# Editing a minibinder against a Parabacteroides lipocalin-domain protein

A tryptophan in a loop rich in aromatic residues marked the binding site on the target, a lipocalin/cytosolic fatty-acid binding domain-containing protein from Parabacteroides. All structures and binding outcomes here were computed, and none was measured.

Target sequence: MNLKLTIFTYILLMNTSCIQRDIDKTTIKTIDIDKYMGKWFEIARIDHRFEHNLVGVTAQYTKLPNGKIQVINSGYWNDFSGDFKTAKGVAKITNASEPGKLKVSFFLWFYAEYNIMELDSKNYSYALIGSNTSEYLWILSRTPQLPEETIRLLLNKAEQRGYDISIVKRIKQKE

Starting minibinder, 81 residues: SEERAMALTKRFLARHGLDAEEFYDNALTAPWQYDDDDDDDEFAAVTSFFYDLLVNADDDDDDFDEEELEEALEKLLKFIR

In silico complex, binder last:
Amino acid sequence: MNLKLTIFTYILLMNTSCIQRDIDKTTIKTIDIDKYMGKWFEIARIDHRFEHNLVGVTAQYTKLPNGKIQVINSGYWNDFSGDFKTAKGVAKITNASEPGKLKVSFFLWFYAEYNIMELDSKNYSYALIGSNTSEYLWILSRTPQLPEETIRLLLNKAEQRGYDISIVKRIKQKE
Amino acid sequence: SEERAMALTKRFLARHGLDAEEFYDNALTAPWQYDDDDDDDEFAAVTSFFYDLLVNADDDDDDFDEEELEEALEKLLKFIR
């Protein structure tokens, strides 16, 4: 069996990795998508090859006239003196009854799940994001720093969902 | 419309001896490799074309130019090597 073919198939349905876990991917049940738009700083991630060695990672979400969402991810290679990288993609809500579950694509017609699993419902100041499998996890914040107590709370929630939080990497941000 | 574009992309890749999953795997790093170098206009044009397709993919009335898609795919192959 072609391992790369298997990886592609599982990105559409489920991921193939050396270690996959059963995880709770349930998303928030309500969201004001206009409040969710704007800039988010990546505070932590389970590392993966297309963000490998990136620091100062940010995401900019902008609603489009047709209801889709423009996604612009940015980051610096290795450190803040490194190359500035950007990626532009499109997200969409596929089921109105699951407004916290989106699909995102950066190239061609390959979509990955974007699951808003936790969200600060009062101030929209932090979010816990998952994708297709246990290999993908992000903590996002409106500010470049997030209090350690809040990070630990979000990591505890990820662990309760079945994620391996021992491999979560903290991401450097400018002050 | 996404299904048509994906089918054309898979046929294009097969004609070039490429597997769609291998191509996608190699393309995952393409946007992160790009910066403000002299080739920005060509890469930007290719990514803008695909971005526009993604924005309009669910619109039944939008057609895409198949020749233009193949041209964009050929240019993209240069950037994921």

Binder helices 1 and 3 met that tryptophan, target W109, while helix 2 reached target R49 and F50. Each design was compared with its parent, the best design up to that point.

## D40E

Binder loop residue D40 had no stable contact with the target. By the model's reckoning, D40E was about as good a binder as the parent and was not kept. The longer glutamate found no partner either.

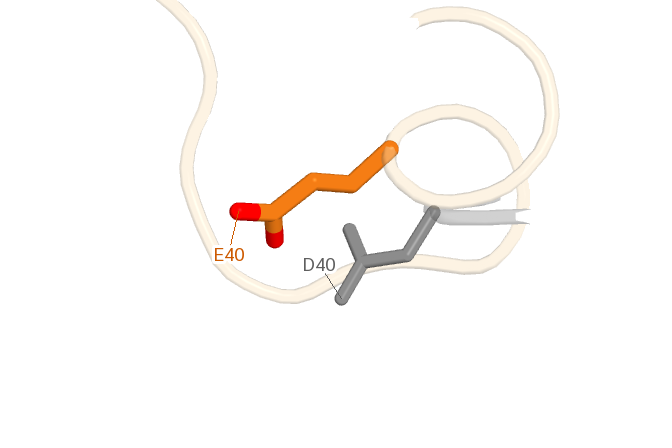
D40E, superposed with no target residue nearby, in the close-up colours of gray for old side chains, orange for new and blue for the target. Throughout, dashed lines are the polar contacts of just the one model drawn; the text goes by what most predictions agree on, which may be fewer bonds.

## F50Y+Y51E+L54M

In binder helix 3, F50 lay against target L108, while Y51 hydrogen-bonded to target Q70 and covered K88, G89 and V90. Binder L54 touched target V90, S105 and W109 and made a backbone hydrogen bond to K68. Together the edits weakened predicted binding. The binder could not be placed reliably, so although a charge at position 51 may have suited the V90 surface poorly, no single edit could be blamed.

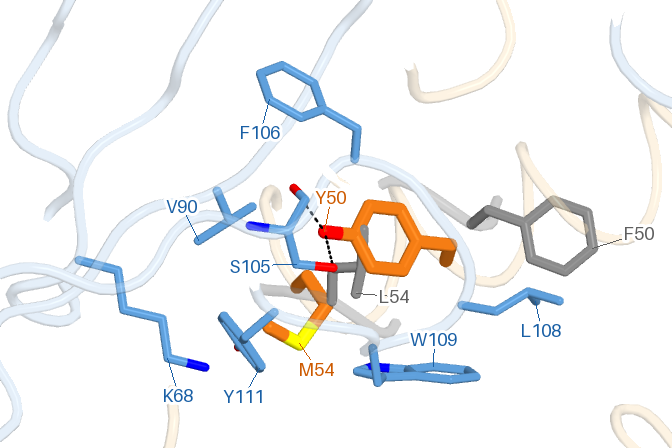
L54M and F50Y with target K68, V90, L108, W109 and Y111.

## V55M

Binder V55, in helix 3, touched target L64 and made a backbone hydrogen bond to N66. In the model, the V55M form performed worse than the parent. Its pose was uncertain, but a long methionine may have fitted less well than compact valine.

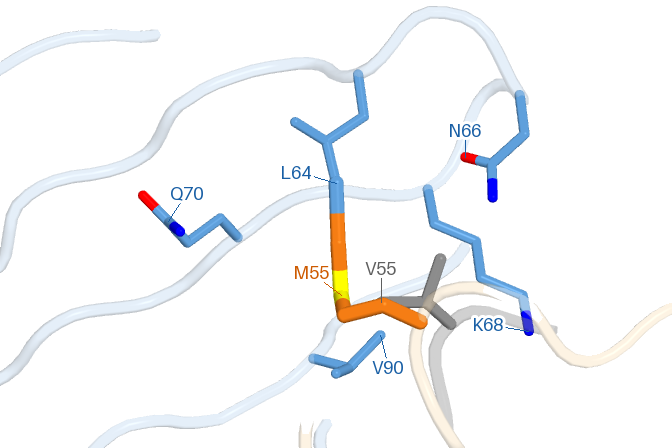
V55M with target L64, N66, K68, Q70 and V90.

## D25N

Binder D25, in helix 2, held target R49 through a salt bridge and a backbone hydrogen bond. Computed scoring placed D25N roughly level with the parent, which was retained. Neutral asparagine only grazed R49, suggesting that those bonds had contributed little.

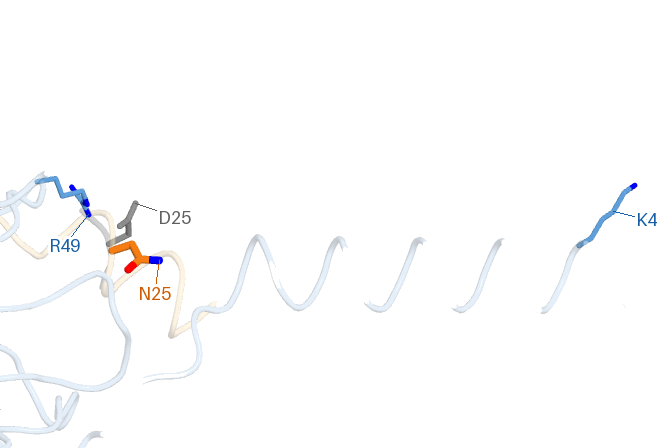
D25N with target K4 and R49.

## L53I

Binder L53, in helix 3, rested on target W109. According to the prediction, L53I bound much as the parent did, and it was set aside. Isoleucine kept the contact, so either branched shape seemed acceptable.

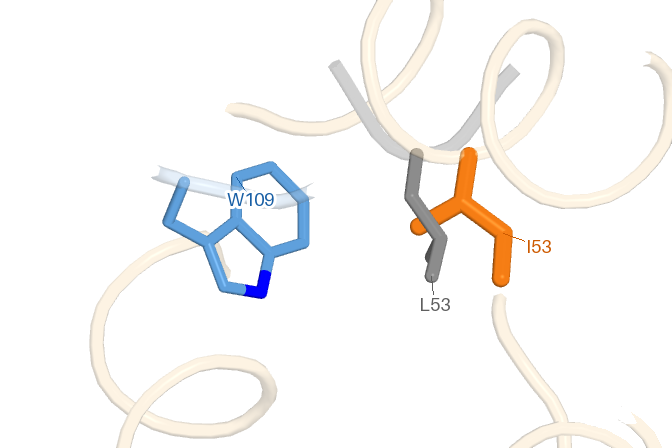
L53I beside target W109.

## D58L

Binder loop residue D58 formed salt bridges with target K68 and K92. Set against the parent, D58L was expected to bind about equally and was not adopted. Leucine lost both bridges and merely brushed target W109. Water competes for surface charges, which may explain why the bridges were dispensable.

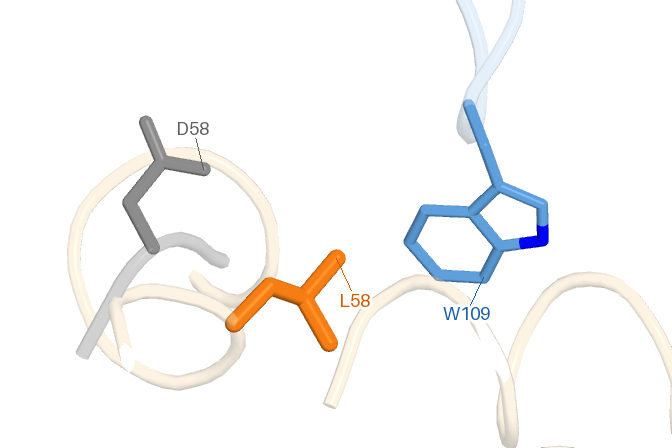
D58L, superposed, beside target W109.

## P31M

Binder P31, at the end of helix 2, lightly touched target T86, A87 and F107. The model rated P31M a stronger binder, and it became the parent. Methionine settled against F107, as did binder Y24 and F50. Fuller burial of that aromatic ring probably supplied the gain.

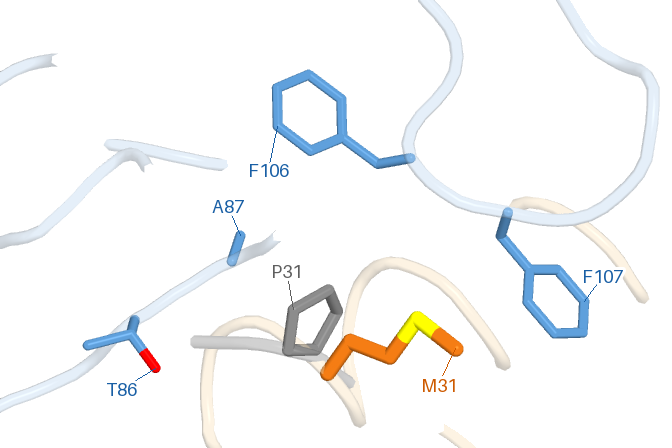
P31M with target T86, A87, F106 and F107.

## T29E+Q33V+A57L

Binder T29 in helix 2 grazed target F50, and binder loop residue Q33 grazed target K85. Binder A57 in helix 3 touched target W109 and made a backbone hydrogen bond to K68. The combination strengthened predicted binding and was carried forward.

E29 formed a salt bridge with target R49, V33 paired its backbone with that of target T86, and L57 kept alanine's contacts with a larger hydrophobic side chain. Any of these could have helped, since none was tried alone.

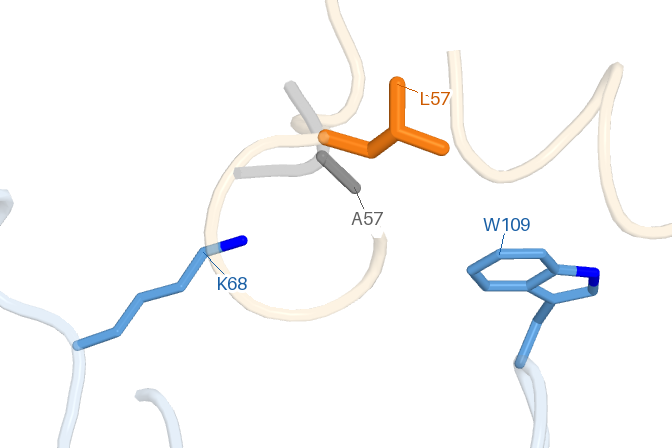
A57L with target K68 and W109.

## Y24A

Binder Y24, in helix 2, lay against target F107 and F110. The Y24A form performed better than the parent in the model and replaced it. Alanine still reached both rings, and binder L54 gained contact with target Y111. A small side chain may have let the helix sit more comfortably against the aromatic loop.

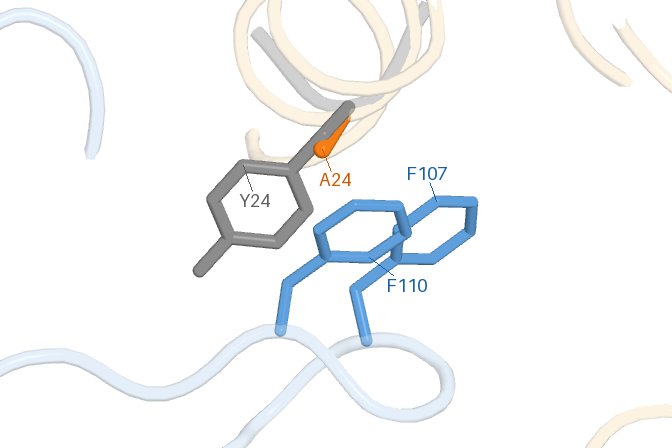
Y24A with target F107 and F110.

## L54Y

Binder L54 now sat among target V90, W109 and Y111, with its backbone bond to K68. Computed scoring placed L54Y far below the parent. Tyrosine added a hydrogen bond to Y111 and reached target S105 and L108, but left W109, which also lost its hydrogen bonds with binder A5 and T9. The bulky ring probably disturbed the fit around the tryptophan.

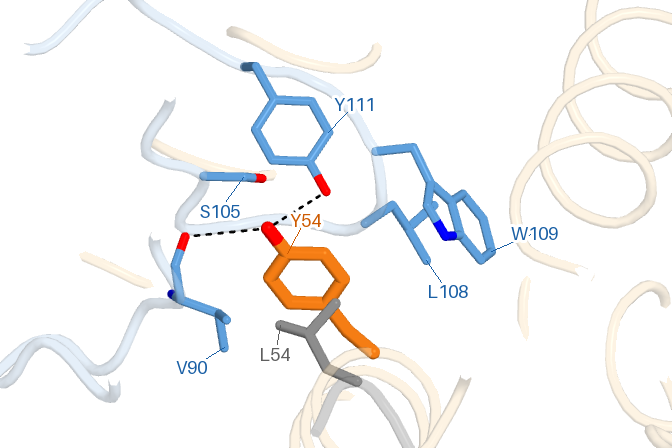
L54Y with target V90, S105, L108, W109 and Y111.

## L54V

The same binder leucine, among target V90, W109 and Y111, was next shortened to valine. According to the prediction, L54V bound worse than the parent. The pose shifted, and valine touched target V90 and L108 but neither aromatic ring. Taken with L54Y, this suggested a pocket matched to leucine's size and shape.

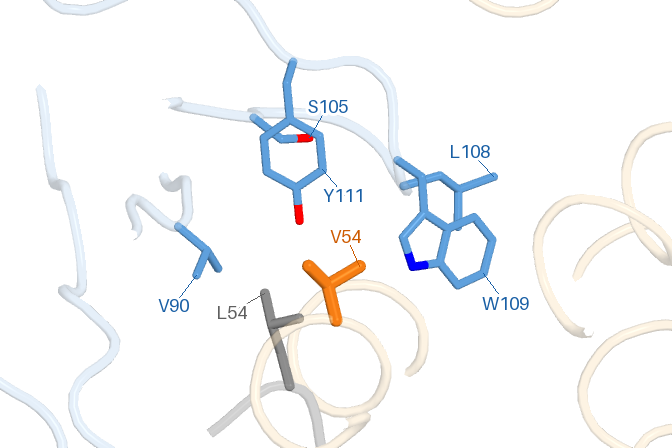
L54V with target V90, S105, L108, W109 and Y111.

## A27L

Binder A27, in helix 2, rested on target F107. Compared with the parent, A27L was expected to bind far more weakly. Leucine still touched F107, but helix 1 lost hydrogen bonds to target W109 and contact with F110. The extra bulk may have wedged the binder away from the loop.

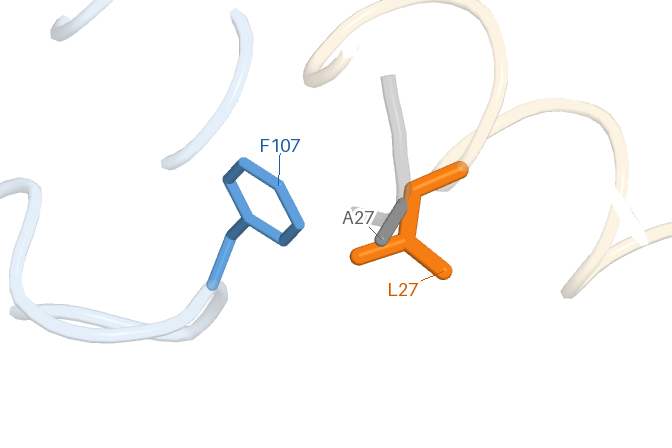
A27L beside target F107.

## N26K

Binder N26, in helix 2, hydrogen-bonded to target R49. By the model's reckoning, N26K roughly matched the parent, which stayed in place. Lysine found no lasting partner, and the pose moved. New contacts, including binder L28 with target F106 and F107, perhaps offset losses in helix 1.

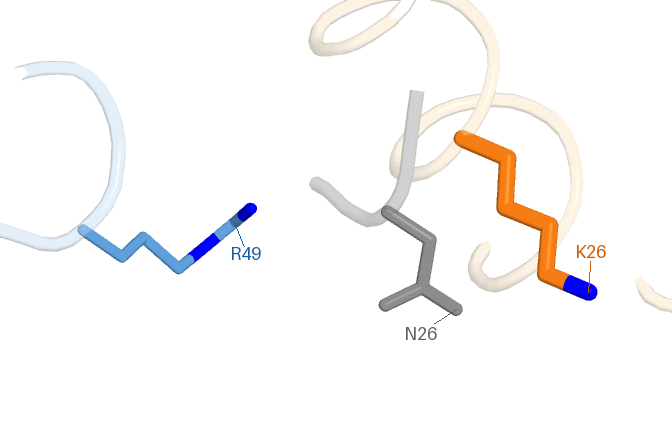
N26K with target R49.

## Y34N

Binder loop residue Y34 leaned on target D83 and K85. Y34N strengthened modelled binding and was kept. Asparagine hydrogen-bonded to K85, and a small polar group probably suited this charged patch better than an aromatic ring.

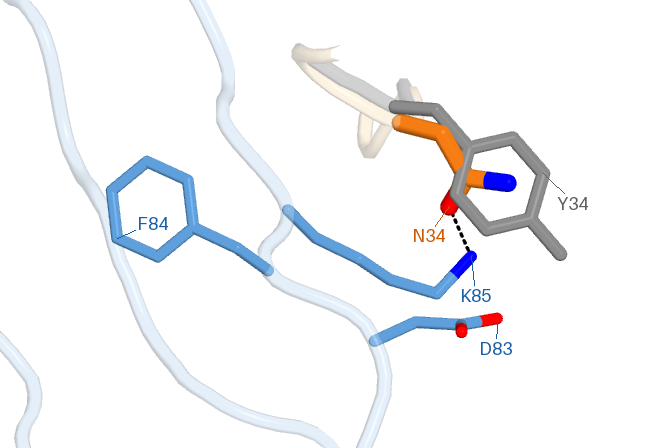
Y34N with target D83, F84 and K85.

## D25M

Binder D25 by now only skimmed target R49. The D25M form performed worse than the parent in the prediction. Methionine reached target I11, R49 and F50, but binder E2 lost its hold on target K92 and Y111. Because D25N had been tolerated in an earlier parent, the long hydrophobic side chain seemed a likelier cause than the missing charge.

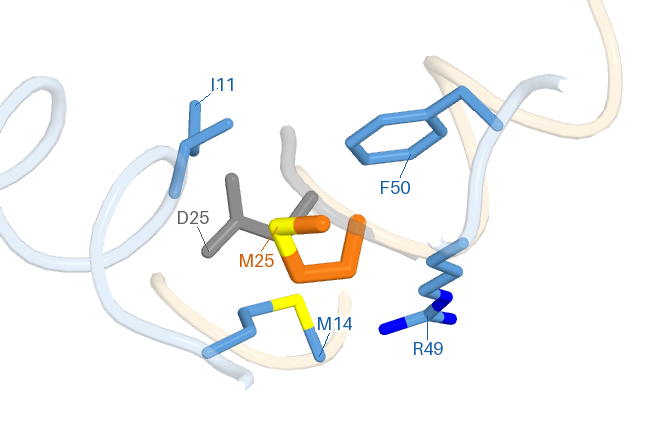
D25M with target I11, M14, R49 and F50.

## V33Y

Binder loop residue V33 shared a backbone hydrogen bond with target T86. Computed scoring placed V33Y below the parent. Tyrosine instead touched target W77 and bonded to the backbone of R49, while binder N34 lost its bond to target K85. The ring may have drawn the loop off the target's strand.

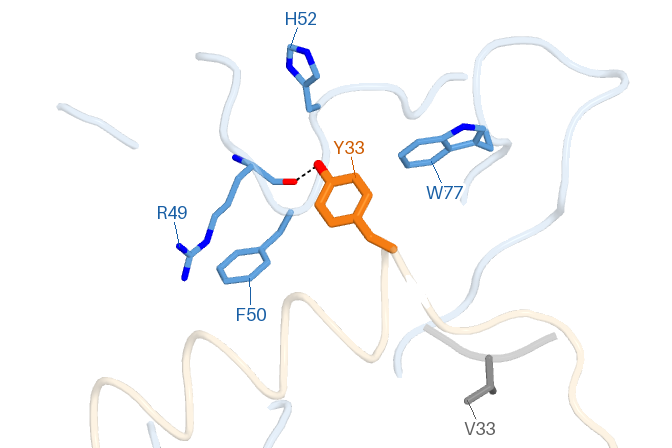
V33Y, superposed, with target R49, F50, H52 and W77.

## D40E in a later parent

Binder D40 still lacked a stable target contact when it was again changed to glutamate. According to the prediction, this variant bound worse than the parent. E40 also had no steady partner, so the contacts did not explain why a previously neutral edit now carried a cost.

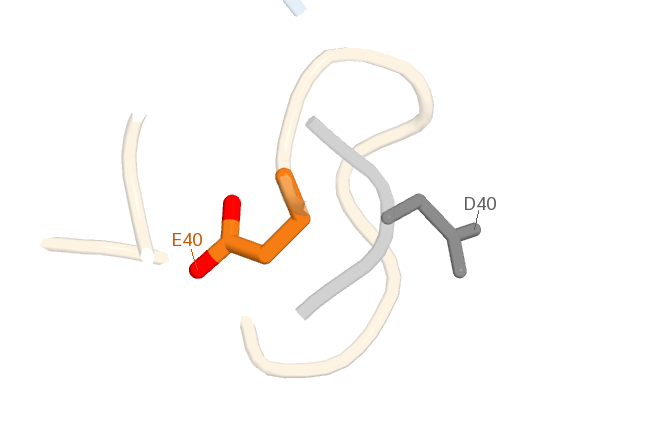
D40E, superposed, with no target residue close enough to draw.

## What the predictions favored

The best design overall carried Y24A+T29E+P31M+Q33V+Y34N+A57L. It was predicted to bind far better than the start, with a confidently modelled interface.

Final sequence: SEERAMALTKRFLARHGLDAEEFADNALEAMWVNDDDDDDDEFAAVTSFFYDLLVNLDDDDDDFDEEELEEALEKLLKFIR

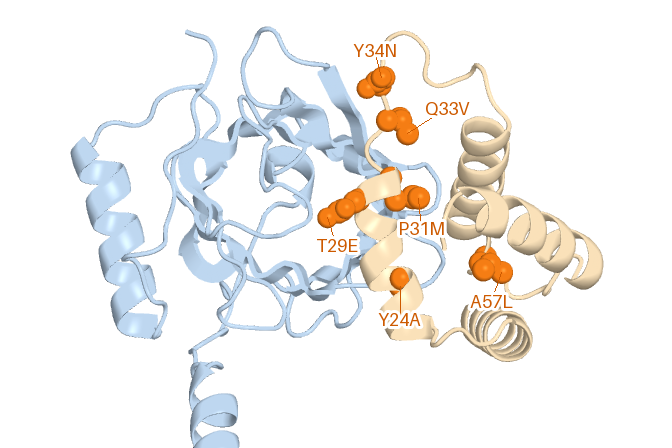
The final complex, with the target pale blue, the binder pale orange and the changed side chains as orange spheres.

The predictions favored a close hydrophobic fit around the target's F107 to Y111 loop. Binder A5, M6, T9, F50, L53, L54, L57 and L69 surrounded target W109, with leucine preferred at 54 and isoleucine tolerated at 53. Facing target F107, the model preferred small alanines at binder positions 24 and 27 and a flexible methionine at 31.

Polar contacts bordered this core. Binder E2 and E29 paired with target K92 and R49, respectively, and binder Y51 bonded to target Q70. Binder W32 to D35 followed the target's F84 to A87 strand, with tryptophan packing broadly, valine at 33 keeping a backbone bond and a small polar residue favored at 34.

The predictions argued most strongly against added bulk at binder positions 27 and 54. They also disfavored shortening L54, tyrosine at 33 and methionine at 25 or 55. New contacts tended not to pay when they came at the expense of those around target W109 or along the strand.